User: The target is nucleoside 2-deoxyribosyltransferase from Calditrichota.

Target sequence: MLDEAKKMPLAYLAGAMEHAPDRGAAWRAEMAAFLTHELGHRVFNPCVEELNILRPEERAQLSAWKRSDLPRFREAVRKLIHTDLNTLLNEVDYVVCLWDRHVLRGGGTHGELTMAHYHGIPVYLVAGMPIPEISSWILGCTTEVFTDFGELKAYLRERYR

Starting nanobody, numbered sequentially along the chain: QVQLVESGGGMVQPGGSLRLSCAASGFDLSKYDMSWVRRAPGKGPEWVSVITGKGGVTSYADSVEGRFTISRDNAKNTLYLQMNSLKPEDTALYYCARLELGRNGLDDYWGQGTQVTVSS

Modelled complex:
Amino acid sequence: MLDEAKKMPLAYLAGAMEHAPDRGAAWRAEMAAFLTHELGHRVFNPCVEELNILRPEERAQLSAWKRSDLPRFREAVRKLIHTDLNTLLNEVDYVVCLWDRHVLRGGGTHGELTMAHYHGIPVYLVAGMPIPEISSWILGCTTEVFTDFGELKAYLRERYR
Amino acid sequence: QVQLVESGGGMVQPGGSLRLSCAASGFDLSKYDMSWVRRAPGKGPEWVSVITGKGGVTSYADSVEGRFTISRDNAKNTLYLQMNSLKPEDTALYYCARLELGRNGLDDYWGQGTQVTVSS
């Protein structure tokens, strides 16, 4: 018999988007399926949430605005930044981050991990590159570091039994 | 309106093969990340495989990688799971699921499941 459940944990899926081959969609889909199906957790997937935050016409124009209308570009991107950071800081219970070479070309994931750590939100990082090559600042923001998603999943199963 | 109906389960000997189908209605299957999940007797749900809506990229749990293949046929609006080299540990009720878009996090739509039994 099911009792009324406590509000389930919310996971934030951080990692490269702009510079990743598939915007990081494949690994996020895998983690979302694991977290929701096995653990019953909720997921904030930035790849998916962007579709809810920007209108189709805004998404279509971002590249052009970046080149020729920086104020309008900034106004649209701030909607994403505000939504992501507000969710991260006020609703998220933990961060799962894929740290691979693609994140090195952007700044969003750096900011998210720094803000999560500063606000006491656990950061679980999967190293998609050799750990000694990851920034000291970023490693300092982590709660736990894993060498692959299998290790992370095993940890989360035990942590949330 | 939204429905997922699994089929293709059955009894098979170790080393055998089965192909599961998941017929989707009420939505365009190709627009969503879709997954297979299983429940073995006395155990909780275990994620098996996922295919992304965009790009069709596939991923598998370690326990099935190399043996199972997820695919879809957009013309038939149907998801598949080809299961080869089956082991007794694969015995479970298999479900297909649509990953929900948004922060709610849980799949709202599951099928009834199809039973796979691997025994000698």
């Amino acid at each position: 018999m099911l009792d009324e459940a406590k509000k389930m944990p919310l996971a934030y899926l951080a990692g490269a988007m702009e510079h990743a081959p598939d915007r990081g969609a494949a690994w996020r889909a895998e983690m979302a399926a694991f977290l929701t199906h096995e653990l019953g957790h909720r997921v904030f997937n930035p790849c998916v949430e962007e579709l809810n935050i920007l209108r189709p016409e805004e998404r279509a124009q971002l590249s052009a605005w970046k080149r020729s209308d920086l104020p309008r570009f900034r106004e649209a991107v701030r909607k994403l930044i505000h939504t992501d950071l507000n969710t991260l800081l006020n609703e998220v219970d933990y961060v799962v981050c894929l740290w691979d070479r693609h994140v090195l070309r952007g700044g969003g994931t750096h900011g998210e991990l720094t803000m999560a750590h500063y606000h006491g939100i656990p950061v679980y990082l999967v190293a998609g590159m050799p750990i000694p090559e990851i920034s000291s600042w970023i490693l300092g923001c982590t709660t736990e570091v894993f060498t692959d998603f299998g290790e992370l999943k095993a940890y989360l199963r035990e942590r949330y039994r | 309106q939204v429905q997922l109906v699994e089929s293709g389960g059955g009894m098979v000997q170790p080393g055998g093969s089965l192909r599961l189908s998941c017929a989707a209605s009420g939505f365009d299957l190709s627009k969503y990340d879709m997954s297979w999940v299983r429940r073995a007797p006395g155990k909780g749900p275990e994620w098996v495989s996922v295919i992304t809506g965009k790009g069709g990229v596939t991923s598998y749990a370690d326990s099935v990688e190399g043996r199972f293949t997820i695919s879809r046929d957009n013309a038939k609006n149907t998801l598949y799971l080809q299961m080869n080299s089956l082991k007794p540990e694969d015995t479970a009720l298999y479900y297909c699921a649509r990953l929900e878009l948004g922060r709610n996090g849980l799949d709202d739509y599951w099928g009834q499941g199809t039973q796979v039994t691997v025994s000698s």

All structures and binding outcomes here are computational estimates, and none has been measured.

With asparagine in place of the binder's Gly102, does the variant retain, exceed or fall short of the starting design's binding?

Model: It is predicted to fall short. Gly102, in CDR3, grazes the target's Val43, Val48 and Glu49, while the asparagine variant has no reliable pose. There may be little room for a side chain here.

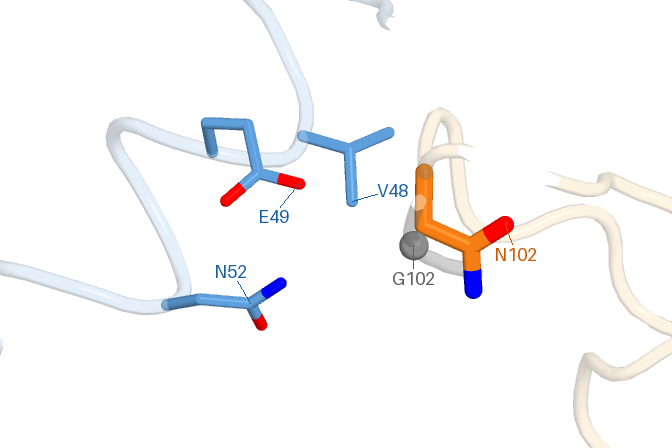
Asparagine (orange) replaces the binder's Gly102 (gray) near target residues Val48, Glu49 and Asn52 (blue). These views use one predicted model apiece and draw its polar contacts as dashes; a bond that most other predictions lack is treated as absent in the text.

User: Relative to the working design, still the starting one, does glycine in place of Arg103 make a tighter or looser binder?

Model: Neither; predicted affinity is about the same, so arginine stays. This CDR3 residue lies against the target's Phe44, hydrogen-bonds to Thr87, forms a salt bridge with Glu91 and has a backbone hydrogen bond with Glu49. Glycine trades these for a bond between its backbone and that of target Val43, which may compensate.

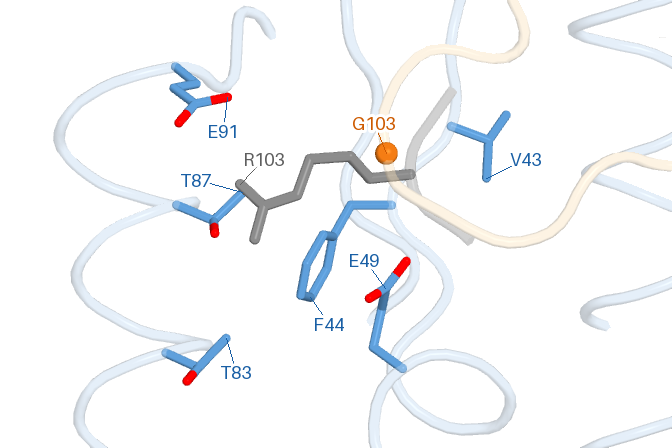
Glycine replaces Arg103 near the target's Val43, Phe44, Glu49, Thr87 and Glu91.

User: Does tyrosine in place of the binder's Asn104 tighten or loosen the complex?

Model: It loosens the modelled complex. Asn104, also in CDR3, only brushes the target's Arg42, and with tyrosine the binder's placement becomes uncertain. So faint a contact does not explain the loss.

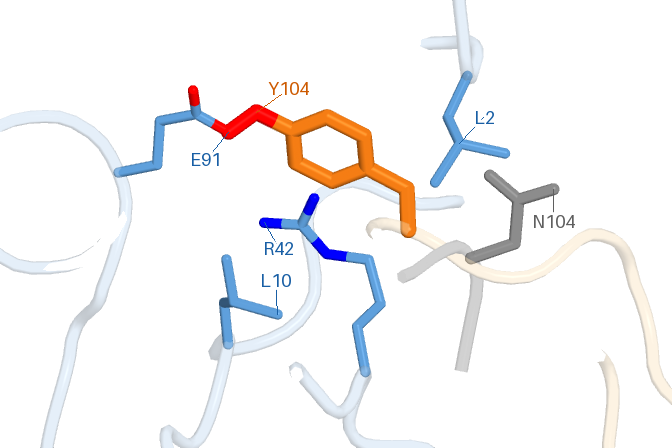
Tyrosine replaces Asn104 near the target's Leu2, Leu10, Arg42 and Glu91.

User: With aspartate in place of Asn104, does the nanobody bind more tightly or more loosely?

Model: More loosely, by prediction, again with no dependable pose. Aspartate is similar in size and could in principle pair with target Arg42. Since both substitutions lose, the neutral amide itself may suit this loop.

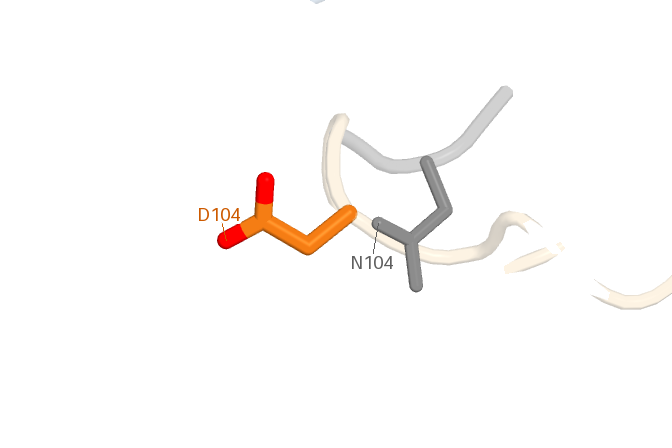
Aspartate replaces the binder's Asn104, with no target residue close enough to draw.

User: Will the target be bound less tightly with tyrosine in place of the binder's Leu99?

Model: Yes, less tightly in the model. Leu99, in CDR3, rests on the target's helical Ala32, Ala33 and His37. The variant cannot be placed with confidence, perhaps because the ring is too bulky for that surface.

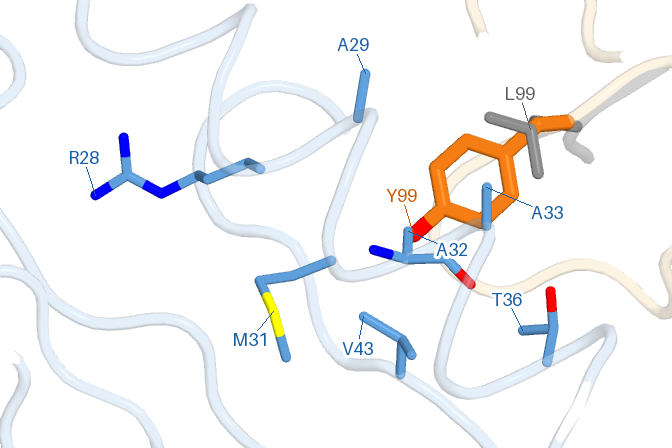
Tyrosine replaces Leu99, overlaid on the earlier pose near the target's Ala29, Ala32, Ala33 and Thr36.

User: Does the variant with proline in place of Leu106 retain, exceed or fall short of the working design's binding?

Model: Its predicted binding exceeds it, and it becomes the working design. Leu106 has no consistent target contact, whereas proline lightly touches the target's Gly40, His41 and Arg42. Proline restricts the backbone, so it may hold CDR3 in a useful shape.

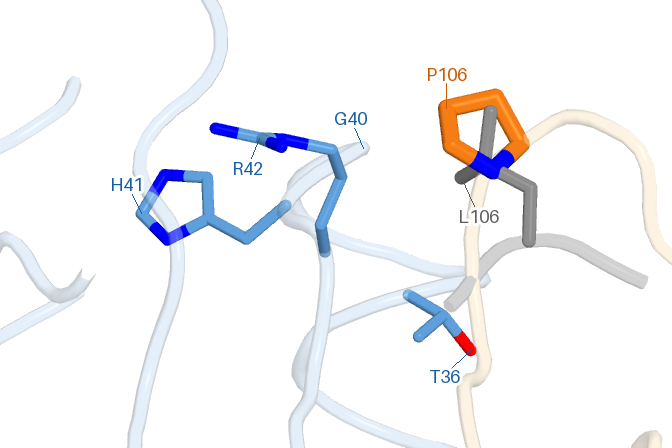
Proline replaces Leu106 near the target's Thr36, Gly40, His41 and Arg42.

User: Is the nanobody a tighter or looser binder with leucine in place of Val50?

Model: It is predicted to be far looser. Val50, in CDR2, sits against the target's Ala29, Glu30 and Ala33, and leucine leaves no trustworthy pose. Both are hydrophobic, which suggests that length and branching matter against this helix.

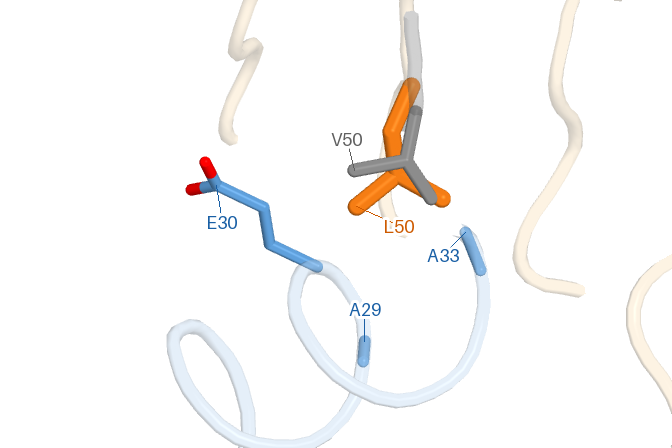
Leucine replaces Val50 near the target's Ala29, Glu30 and Ala33.

User: Does glutamate in place of the binder's Ser59 tighten or loosen the complex?

Model: It greatly loosens the computed complex. Ser59, in CDR2, nestles against the target's Glu30 and hydrogen-bonds to it. The variant's pose is uncertain, but glutamate would replace a small hydrogen-bond donor with a negative charge that probably repels Glu30.

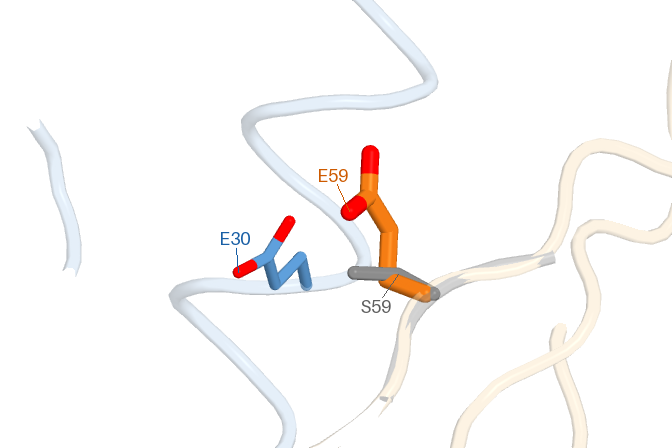
Glutamate replaces Ser59, overlaid on the earlier pose beside the target's Glu30.

User: With alanine in place of Gly102, does the nanobody bind more tightly or more loosely?

Model: More loosely, the prediction says. Glycine now skims the target's Val43, Asn45, Val48, Glu49 and Asn52, and alanine gives no convincing arrangement. Together with the asparagine result, this suggests a need for glycine's small size or backbone freedom.

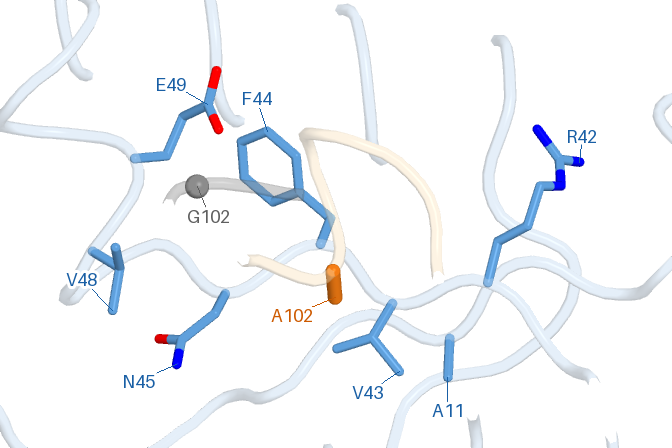
Alanine replaces Gly102, overlaid on the earlier pose near the target's Val43, Asn45, Val48 and Glu49.

User: Will the target be bound less tightly with histidine in place of the binder's Ser35?

Model: Yes, far weaker binding is expected. Ser35, in CDR1, hydrogen-bonds to the target's His37. No reliable pose emerges with histidine, whose ring may not fit where the small hydroxyl does.

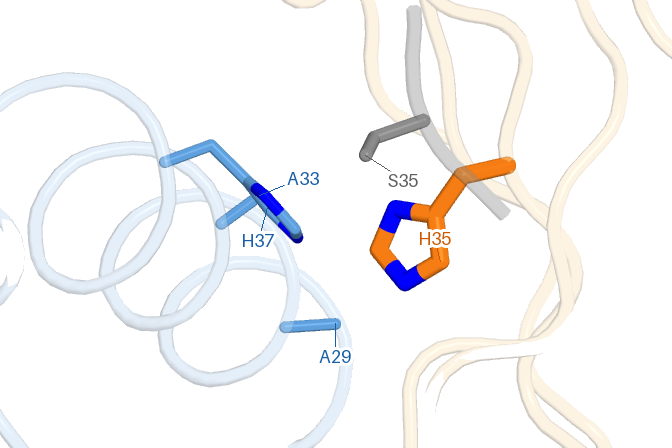
Histidine replaces Ser35 near the target's Ala29, Ala33 and His37.

User: With proline in place of Gly105, does the variant retain, exceed or fall short of the working design's binding?

Model: It exceeds it in the model, so this proline is carried forward too. Gly105 grazes the target's Thr36, His41 and Arg42, while proline makes no lasting contact, and the binder's Pro45 loses its packing against target His37. The contacts do not explain the gain; a stiffer CDR3 might.

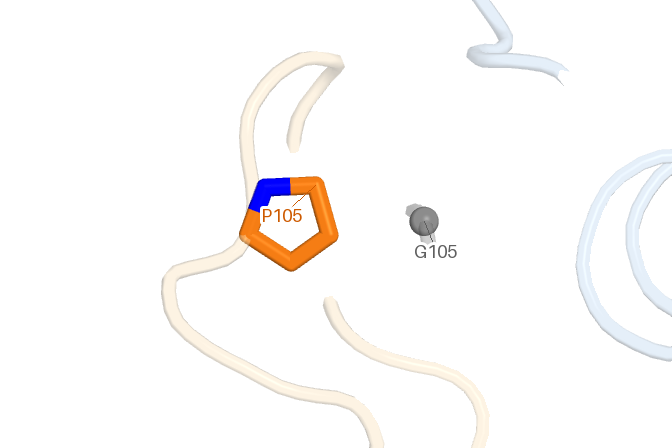
Proline replaces Gly105, with the old binder overlaid on the new pose and no target residue close enough to draw.

User: Does isoleucine in place of Leu99 make a tighter or looser binder than this working design?

Model: A looser one, by prediction. Leucine here contacts the target's Ala32 and His37, whereas isoleucine meets Ala33 instead. Branching nearer the backbone seems to fit the helix less well.

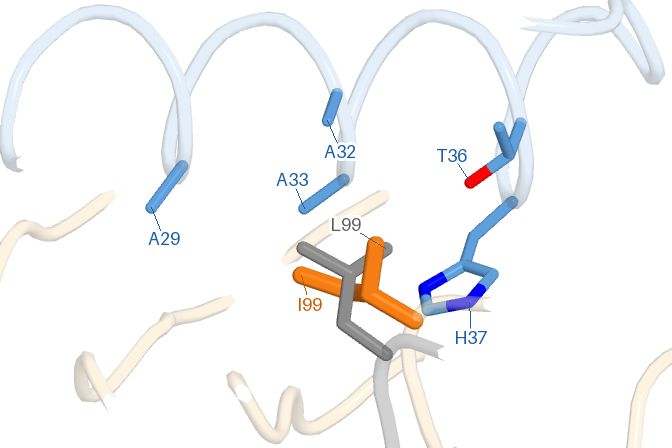
Isoleucine replaces Leu99 near the target's Ala32, Ala33 and His37.

User: Does tryptophan in place of the binder's Leu99 tighten or loosen the complex?

Model: It loosens the modelled complex severely. Leucine's fit against target Ala32 and His37 gives way to an unresolved pose. With tyrosine and isoleucine also losing, the site appears to favor leucine's particular size and shape.

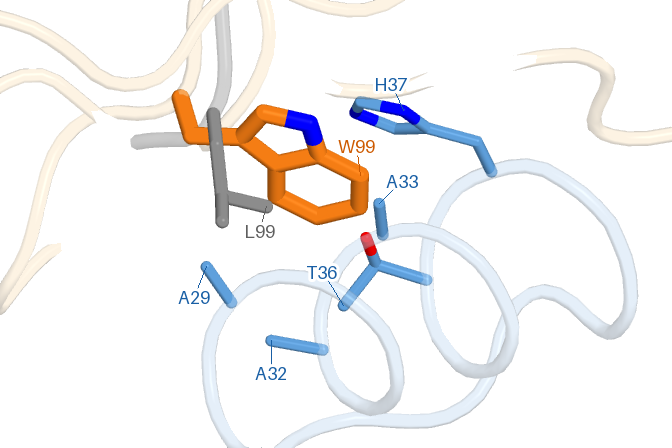
Tryptophan replaces Leu99, overlaid on the earlier pose near the target's Ala32, Ala33 and His37.

User: With tyrosine in place of Arg103, does the nanobody bind more tightly or more loosely?

Model: More tightly in the prediction, and tyrosine joins the working design. Arginine's salt bridge with target Glu91 and hydrogen bonds with Glu49 and Thr87 disappear. Tyrosine instead lies against the target's Leu10, Phe44, Thr87 and Glu91 and hydrogen-bonds to Glu91, while the binder's Leu101 gains a backbone hydrogen bond with target Asn52. A ring with a polar tip plausibly suits this hydrophobic patch with an acidic edge.

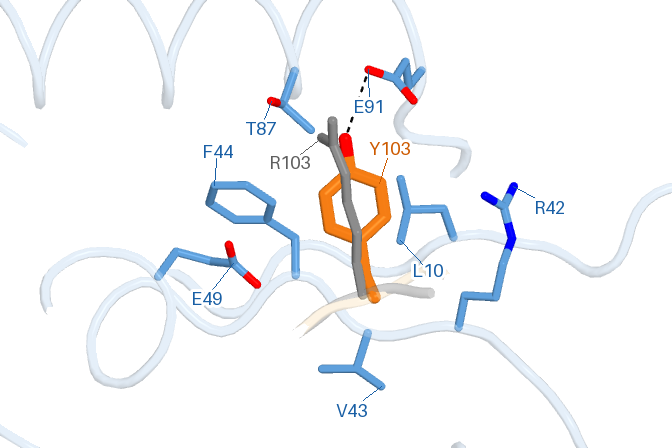
Tyrosine replaces Arg103 near the target's Leu10, Phe44, Thr87 and Glu91.

User: Will the target be bound less tightly with phenylalanine in place of the binder's Tyr103?

Model: Yes, predicted binding is far weaker, with no credible pose. The substitution removes only the hydroxyl, which bonds to target Glu91. Since glycine is tolerated in the starting design, that bond may matter chiefly when a ring sits beside the carboxylate.

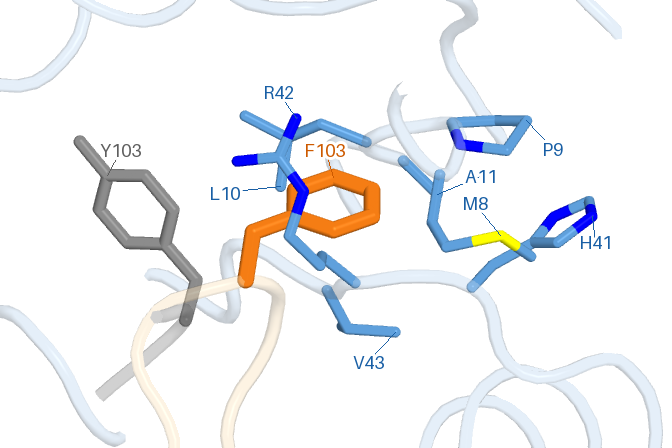
Phenylalanine replaces Tyr103, overlaid on the earlier pose near the target's Leu10, His41, Arg42 and Val43.

User: With tyrosine in place of the binder's Asp33, does the variant retain, exceed or fall short of the working design's binding?

Model: It is computed to fall far short. Asp33, in CDR1, hardly reaches the target's Ala29. Tyrosine packs against it, but the hydrogen bonds from binder Leu101 to target Asn52 and from binder Asn104 to target Arg42 are lost. The added bulk may displace CDR3.

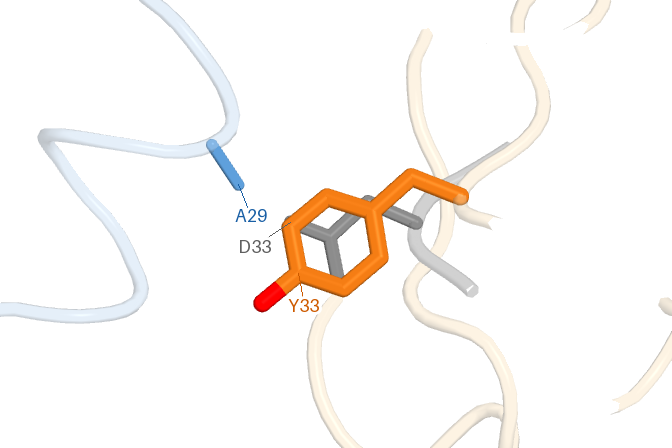
Tyrosine replaces the binder's Asp33 beside the target's Ala29.

User: Which design is best overall, and what does this target want from a binder?

Model: The best carries Tyr103, Pro105 and Pro106: QVQLVESGGGMVQPGGSLRLSCAASGFDLSKYDMSWVRRAPGKGPEWVSVITGKGGVTSYADSVEGRFTISRDNAKNTLYLQMNSLKPEDTALYYCARLELGYNPPDDYWGQGTQVTVSS

It is predicted to bind far better than the starting design, with moderate confidence in its interface.

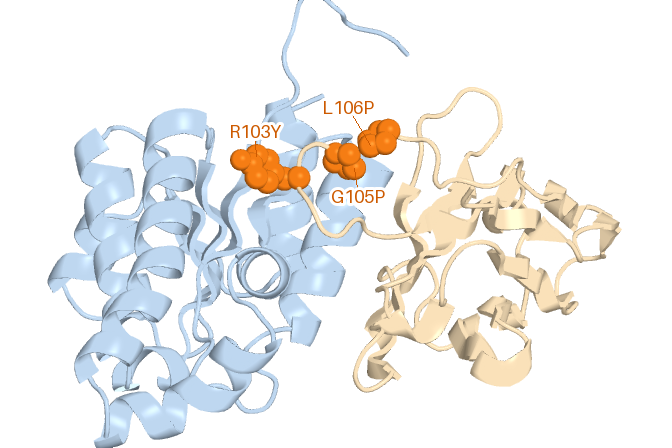
The final complex shows the target in pale blue and the binder in pale orange, with the changed side chains as orange spheres.

The predictions favor a close fit along the target's helix from Ala26 to Glu38. The binder's small hydroxyl residues Ser35 and Ser59 bond to target His37 and Glu30, respectively. Binder Val50 and Leu99 supply closely matched hydrophobic packing, alongside the untested Val37, Pro45, Trp47, Val57, Ala97 and Trp110.

In CDR3, they favor Leu101 against target Val48, glycine at 102, tyrosine at 103 with its hydroxyl reaching target Glu91, asparagine at 104 bonding to target Arg42, and prolines at 105 and 106, probably for loop shape. They disfavor tyrosine at binder position 33, larger side chains at 35, 50 and 102, negative charge facing target Glu30, aromatic rings or isoleucine at 99, tyrosine or aspartate at 104, and a ring without its hydroxyl at 103.